The target was bacterial small ribosomal subunit protein uS17, an RNA-binding component of the 30S subunit. Its site was a set of strands and adjoining loops, where hydrophobic side chains lay among many basic ones.

Target sequence: MAETREGQANPSSRRRPAVKQGVVDSISGAKTVRVVVNELVRHRLYGKYVRRRSRFLVHDPKSEAKVGDVVQIAPCRPMSKRKTWRLVRVVRAAQAG

Starting 91-residue minibinder: DEEEEEEEEEKEYYFRIMLEQYVDLAKEVIRDYRRGKIKAEELEDPYEYFEQTLNLMRASDYYNNPQFRDLFRELIEAVEEMKEFIEEAKQ

This is the structural model for those sequences.
Amino acid sequence: MAETREGQANPSSRRRPAVKQGVVDSISGAKTVRVVVNELVRHRLYGKYVRRRSRFLVHDPKSEAKVGDVVQIAPCRPMSKRKTWRLVRVVRAAQAG
Amino acid sequence: DEEEEEEEEEKEYYFRIMLEQYVDLAKEVIRDYRRGKIKAEELEDPYEYFEQTLNLMRASDYYNNPQFRDLFRELIEAVEEMKEFIEEAKQ
């Protein structure tokens, strides 16, 4: 008898870096910013989609981000238990002028 | 400068990944609605979320970049579809 349970979830088994978009809420240190990320998640109890707000400490080695900037962040190798995100880019440069 | 070009390519790669994630999620919401797993009024939070997300990305230089045009179109179409379903249910 052929069993194929392992292969039935091919479309949902995609593995990509978890890239997030958020807004810088505050400067937490010389090379660290706090980013507020809004995510859409499915509520397991009610089965509907809800918005979830999360805050992440984000490594910004070039000190590029300012409060109010829209930024992209991605996981990095753990620097500490609380700082596992890195600034990828500033999506909207608040001072591009 | 060769280093600056490599950083730009990395940024484009991450932006593509993020945009693909948004498209996949938006299509999943639509699929859940069409399959009867969620009601039309339960599309309001997803709709507002994606509208806000698109607004943030419209400020990006990448919004008009041809390499992302099809992905943006897919996302915009899904968001418009959510709006249509919501409006139809409200009459």

All structures and effects on binding described here were computed, not measured. Each mutant was built on, and compared with, the best design so far (the incumbent), and every substitution was in the binder. Initially, the binder's first helix ran from target Lys62 and Arg86 past Val19 to Tyr49. Its second helix met target Leu40, Arg51 and Val70, and the following loop reached target Arg89.

The combination of p.Gln21Val, p.Asp32Trp and p.Pro46Trp was predicted to impair binding severely. Binder Asp32 had formed a salt bridge with target Arg42 and a hydrogen bond with target Tyr49, while binder Pro46 had rested against target Leu40 and Tyr49. The mutant could not be placed reliably, but tryptophan cannot supply that salt bridge, and two bulky rings may have crowded the patch.

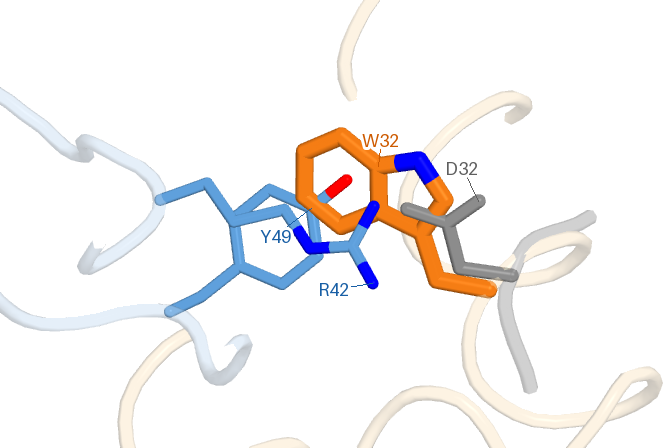
p.Asp32Trp near target Arg42 and Tyr49, overlaid on the earlier pose, with the old side chain gray, the new one orange and target residues blue. Each close-up shows one of several predicted models, with close polar atoms joined by dashes; the text counts only contacts that most of the models share.

A mutant carrying p.Glu10Asp, p.Glu20Thr, p.Gln21Lys and p.Leu25Ala was predicted to bind far more weakly. Binder Glu10 and Glu20 had paired with target Arg86 and Arg16, and binder Leu25 had touched target Leu40. None of their shorter replacements held a steady contact. The new lysine hydrogen-bonded to the target Val19 backbone, apparently too little compensation.

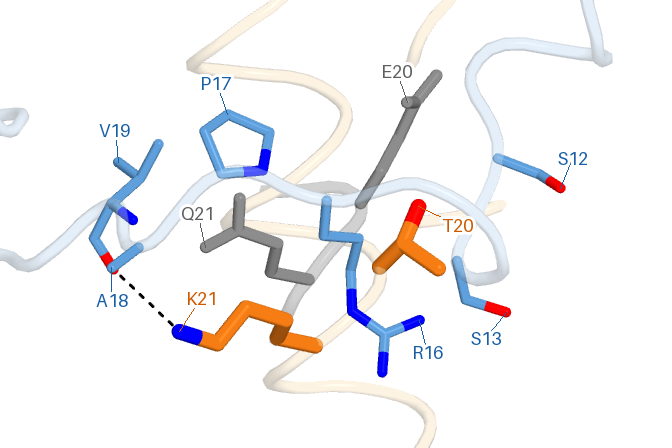
p.Gln21Lys and p.Glu20Thr beside target Arg16, Pro17, Ala18 and Val19.

Together, p.Ile38Gly, p.Asp45Gln, p.Tyr49Val and p.Leu56His caused a large predicted impairment. Binder Tyr49 had lain across target Asn38, Glu39, Leu40 and Arg51, hydrogen-bonding to the Asn38 backbone, and valine offered much less surface. Also replaced were the acid paired with target Arg51 and hydrophobic partners of target Tyr49 and Val70. No dependable pose emerged to separate these effects.

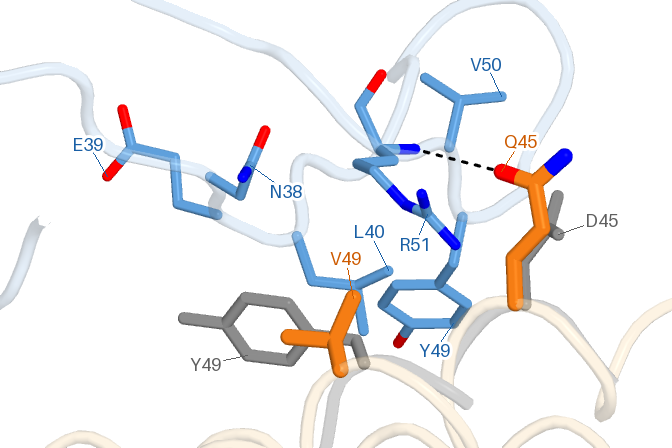
p.Tyr49Val and p.Asp45Gln with target Asn38, Glu39, Leu40 and Arg51.

With p.Tyr13Glu, p.Glu20Asp, p.Tyr49Lys and p.Ser60Val, predicted binding was greatly impaired, and the binder's placement was uncertain. Lysine would put a positive charge where the aromatic ring had met target Arg51, plausibly a poor match. Valine could not reproduce the hydrogen bond from binder Ser60 to target Arg89.

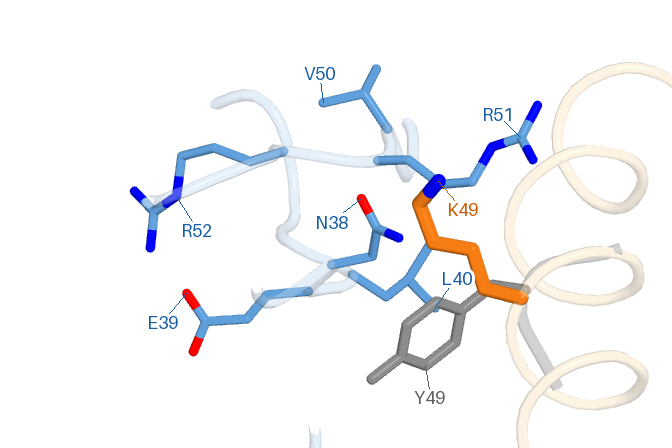
p.Tyr49Lys overlaid on the earlier pose, near target Asn38, Leu40 and Arg51.

The substitutions p.Met18Phe, p.Val29Tyr and p.Thr53Arg were jointly predicted to impair binding strongly. Flexible binder Met18 had fitted against target Val19, Gln21 and Gln72, and small binder Val29 against target Tyr49. Rigid rings may have been too large for these spaces, although the model gave no trustworthy arrangement in which to check.

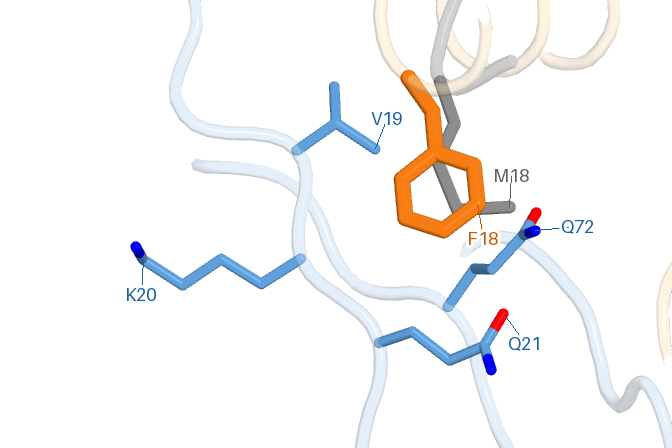
p.Met18Phe with target Val19, Lys20, Gln21 and Gln72.

Introducing p.Tyr13Asp, p.Pro46Leu, p.Tyr49Asn and p.Thr53Ser was likewise predicted to weaken binding greatly, and left the pose unresolved. Binder Tyr13 and Thr53 had only grazed the target, whereas binder Pro46 and Tyr49 had both covered target Leu40. Disturbing that cover, particularly with a small polar asparagine, was the likelier explanation.

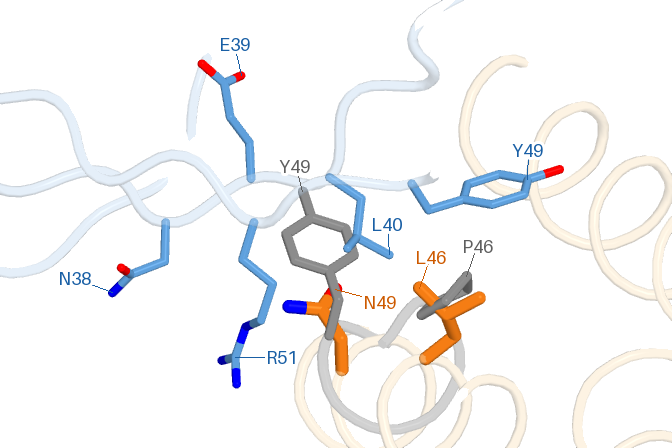
p.Tyr49Asn and p.Pro46Leu around target Asn38, Leu40, Tyr49 and Arg51.

For p.Phe15Met, p.Tyr22Arg, p.Asp45Phe and p.Tyr49Phe, predicted binding was essentially unchanged, and the incumbent stayed. Binder Phe49 lost the backbone hydrogen bond but remained against target Glu39 and Leu40. Binder Phe45 traded a salt bridge for contact with target Leu40, Val50 and Arg51, while binder Met15 scarcely reached target Gln72. The ring at position 49 thus seemed more important than its hydroxyl, although Phe45 may have offset some losses.

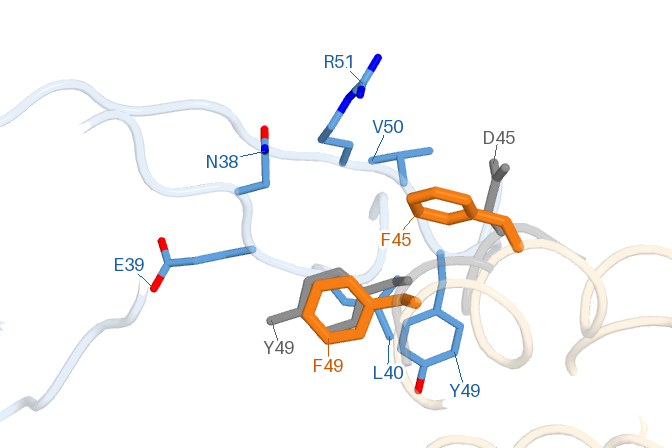
p.Tyr49Phe and p.Asp45Phe with target Glu39, Leu40, Val50 and Arg51.

The mutant with p.Glu10Ile, p.Phe15Tyr, p.Ile17Leu and p.Tyr22Gln was predicted to bind less well. Binder Tyr15 added contact with target Val91, but binder Leu17 met target Pro17 instead of Arg16 and Val19. The salt bridges from binder positions 10 and 20 to target Arg86 and Arg16 both disappeared, probably outweighing new hydrogen bonds to target Gln72 and Arg89.

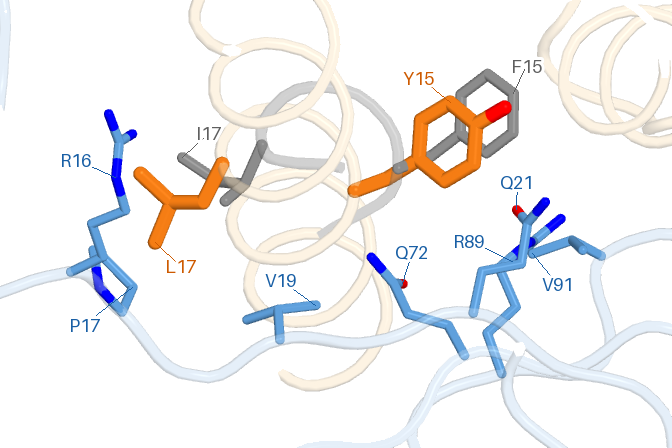
p.Ile17Leu and p.Phe15Tyr near target Arg16, Pro17, Val19, Gln72 and Val91.

Combining p.Lys11Arg, p.Met18Pro, p.Met57Leu and p.Ser60Asp was predicted to impair binding. Binder Asp60 formed a salt bridge with target Arg89 and touched Val91, and contacts at binder positions 11 and 57 were unchanged. Binder Pro18, however, kept target Val19 while losing Gln21 and Gln72. Because proline also disrupts helices, it was the most plausible liability.

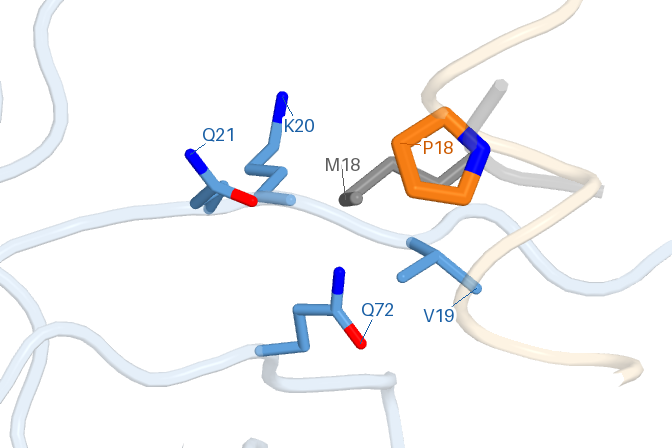
p.Met18Pro with target Val19, Lys20, Gln21 and Gln72.

When p.Glu28Lys, p.Val29Asp and p.Ala59Leu were introduced, predicted binding fell steeply and no reliable complex was obtained. Binder Val29 had offered a nonpolar surface to target Tyr49, where aspartate would be costly to bury. Lysine added positive charge facing a basic target, and leucine added bulk where binder Ala59 had met target Arg92.

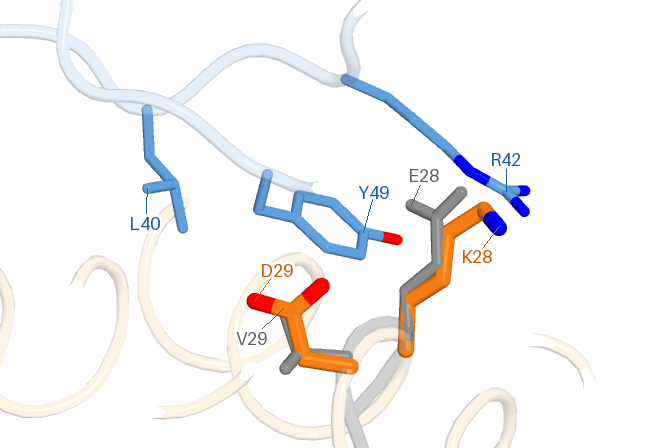
p.Val29Asp and p.Glu28Lys overlaid on the earlier pose, near target Leu40, Arg42 and Tyr49.

The set p.Glu10Asn, p.Gln52Arg and p.Leu56Met was predicted to impair binding. Methionine preserved the leucine's contacts with target Gln21 and Val70, but neutral asparagine gave up the salt bridge to target Arg86. Binder Arg52 made no steady contact, and binder Tyr49 lost its packing with target Asn38 and Arg51. Repulsion between the new arginine and target Arg51 may have contributed.

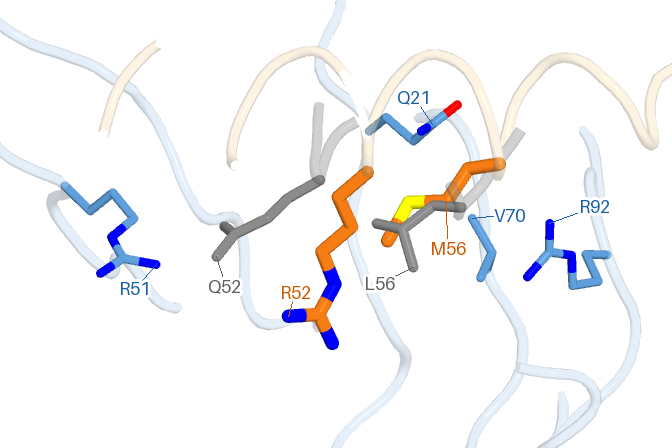
p.Leu56Met and p.Gln52Arg with target Gln21, Arg51 and Val70.

For p.Lys11Asn, p.Tyr49Val and p.Phe50Leu, the prediction was a severe impairment of binding. Binder Asn11 still touched target Arg89. Binder Val49 retained target Leu40 and Arg51 but lost Asn38 and Glu39, and binder Leu50 no longer reached target Leu40. Shrinking both aromatic residues probably left this patch poorly covered. The bridge from binder Glu20 to target Arg16 was also lost.

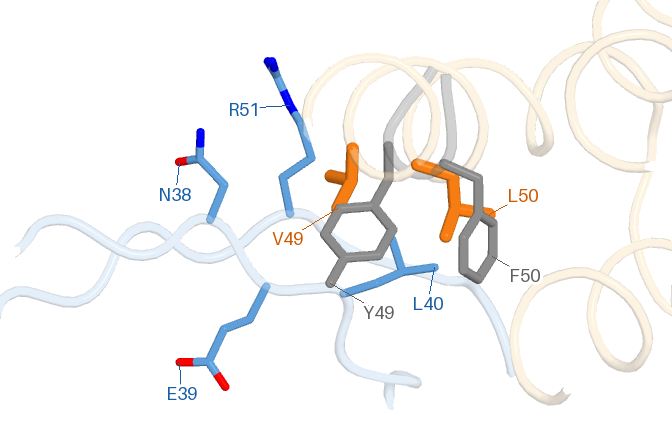
p.Tyr49Val and p.Phe50Leu beside target Asn38, Glu39, Leu40 and Arg51.

A mutant bearing p.Lys11Glu, p.Val29Ile and p.Leu56Glu was predicted to bind much more weakly. Each new side chain kept its predecessor's partners, with binder Glu11 adding target Val88 and binder Glu56 hydrogen-bonding to target Gln21. Binder Asp45 and Tyr49, however, both lost target Arg51. A charge against hydrophobic target Val70 may have been unfavorable, but the contacts did not fully explain so large an effect.

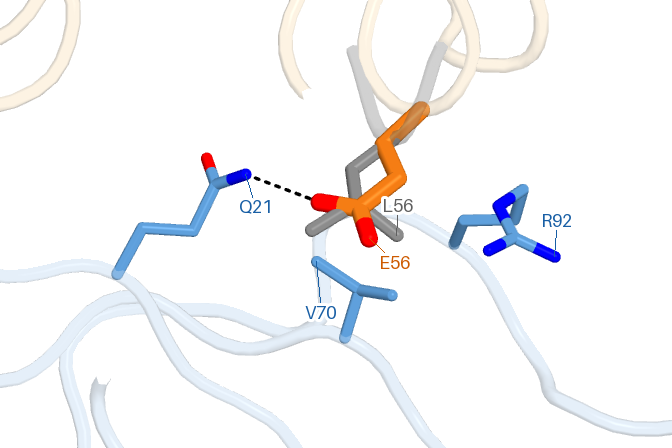
p.Leu56Glu with target Gln21, Val70 and Arg92.

Together, p.Lys11Gln, p.Met18Leu, p.Ala59Lys and p.Tyr62Phe were predicted to improve binding, and this mutant became the incumbent. Binder Gln11 hydrogen-bonded to the target Val88 backbone and removed a positive charge beside target Arg89. Binder Leu18 kept the methionine's partners and added target Lys20, consistent with a good aliphatic fit. Binder Phe62 stayed against target Arg89, which gained a salt bridge from binder Asp61, while binder Lys59 only brushed target Arg92. No single substitution could be credited.

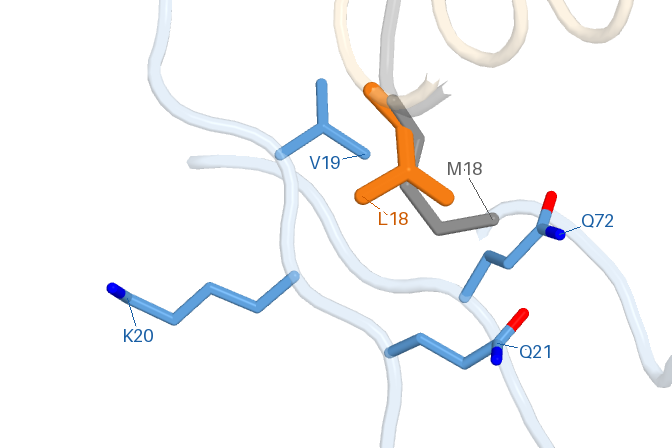
p.Met18Leu with target Val19, Lys20, Gln21 and Gln72.

Adding p.Ser60Asp, p.Asp61Pro and p.Asn64Asp was predicted to improve binding further, and all were carried forward. The salt bridge to target Arg89 moved from binder position 61 to Asp60, which replaced the serine's hydrogen bond and also touched target Val91. Proline may have stiffened the loop, and binder Asp64 made no steady contact. Asp60 had made the same contacts in the weaker Pro18 mutant, so its value could not be separated from that of its companions.

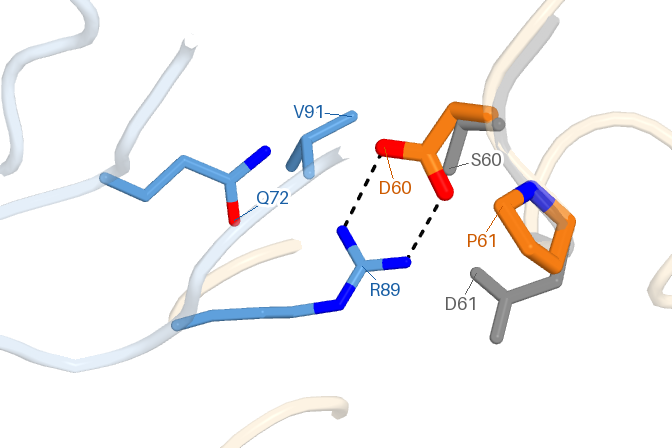
p.Ser60Asp and p.Asp61Pro near target Gln72, Arg89 and Val91.

On this new incumbent, p.Gln11Ser, p.Leu18Thr, p.Glu28Met and p.Lys59Phe were predicted to impair binding severely. Serine lost the hydrogen bond to the target Val88 backbone, and threonine barely reached target Val19 and Gln72. Binder positions 28 and 59 remained peripheral. Binder Ile17 and Glu20 also lost target Arg16, and binder Gln21 its hydrogen bond to target Val19, suggesting that the shorter side chains loosened the first helix's hold.

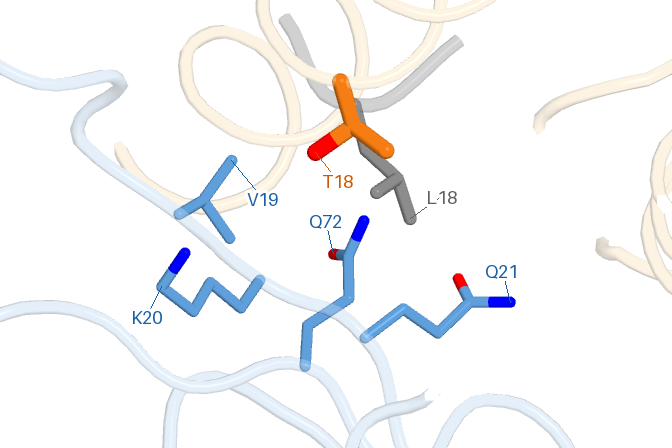
p.Leu18Thr with target Val19, Lys20, Gln21 and Gln72.

The combination of p.Glu7Gly, p.Glu28Ala and p.Pro61Asn had no appreciable predicted effect on binding and was not retained. Glycine abolished the salt bridge with target Lys62, and binder Ile17 lost target Arg16. Binder Asn61, however, hydrogen-bonded to target Arg89 and, backbone to backbone, to target Arg92. These changes may have cancelled out.

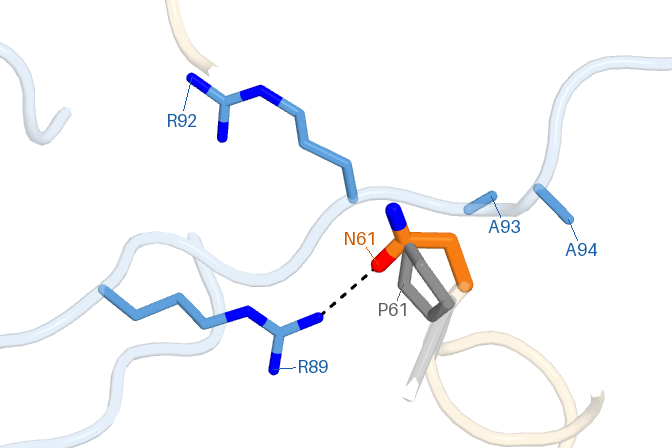
p.Pro61Asn near target Arg89, Arg92 and Ala93.

The best design therefore carried p.Lys11Gln, p.Met18Leu, p.Ala59Lys, p.Ser60Asp, p.Asp61Pro, p.Tyr62Phe and p.Asn64Asp. It was predicted to bind far better than the starting design, and its interface was modelled with confidence.

Final sequence: DEEEEEEEEEQEYYFRILLEQYVDLAKEVIRDYRRGKIKAEELEDPYEYFEQTLNLMRKDPFYDNPQFRDLFRELIEAVEEMKEFIEEAKQ

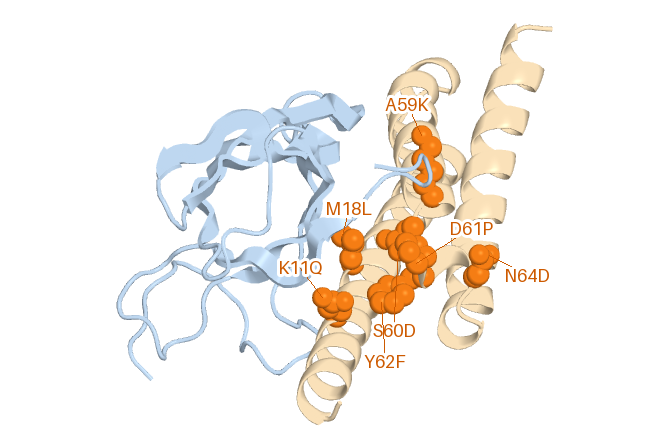
The final complex, with the target pale blue, the binder pale orange and side chains that differ from the start as orange spheres.

Overall, the predictions favored closely fitted hydrophobic contacts flanked by acids, although grouped substitutions left individual preferences as inferences. Around target Leu40 and Tyr49, they favored an aromatic ring at binder position 49, supported by Leu25, Phe50 and compact Val29 and Pro46. Around target Val19 and Gln72, they favored a medium-sized nonpolar side chain such as leucine at binder position 18, with glutamine at position 11 reaching the target Val88 backbone. Binder Glu10, Glu20, Asp32 and Asp60 suited target Arg86, Arg16, Arg42 and Arg89, respectively, whereas the bridges from binder positions 7 and 45 appeared replaceable. The changes to avoid, by these predictions, were nonaromatic residues at binder position 49, proline, threonine or a ring at 18, bulk or charge at 29, bulk at 46, and shortening or neutralizing the glutamates at 10 and 20.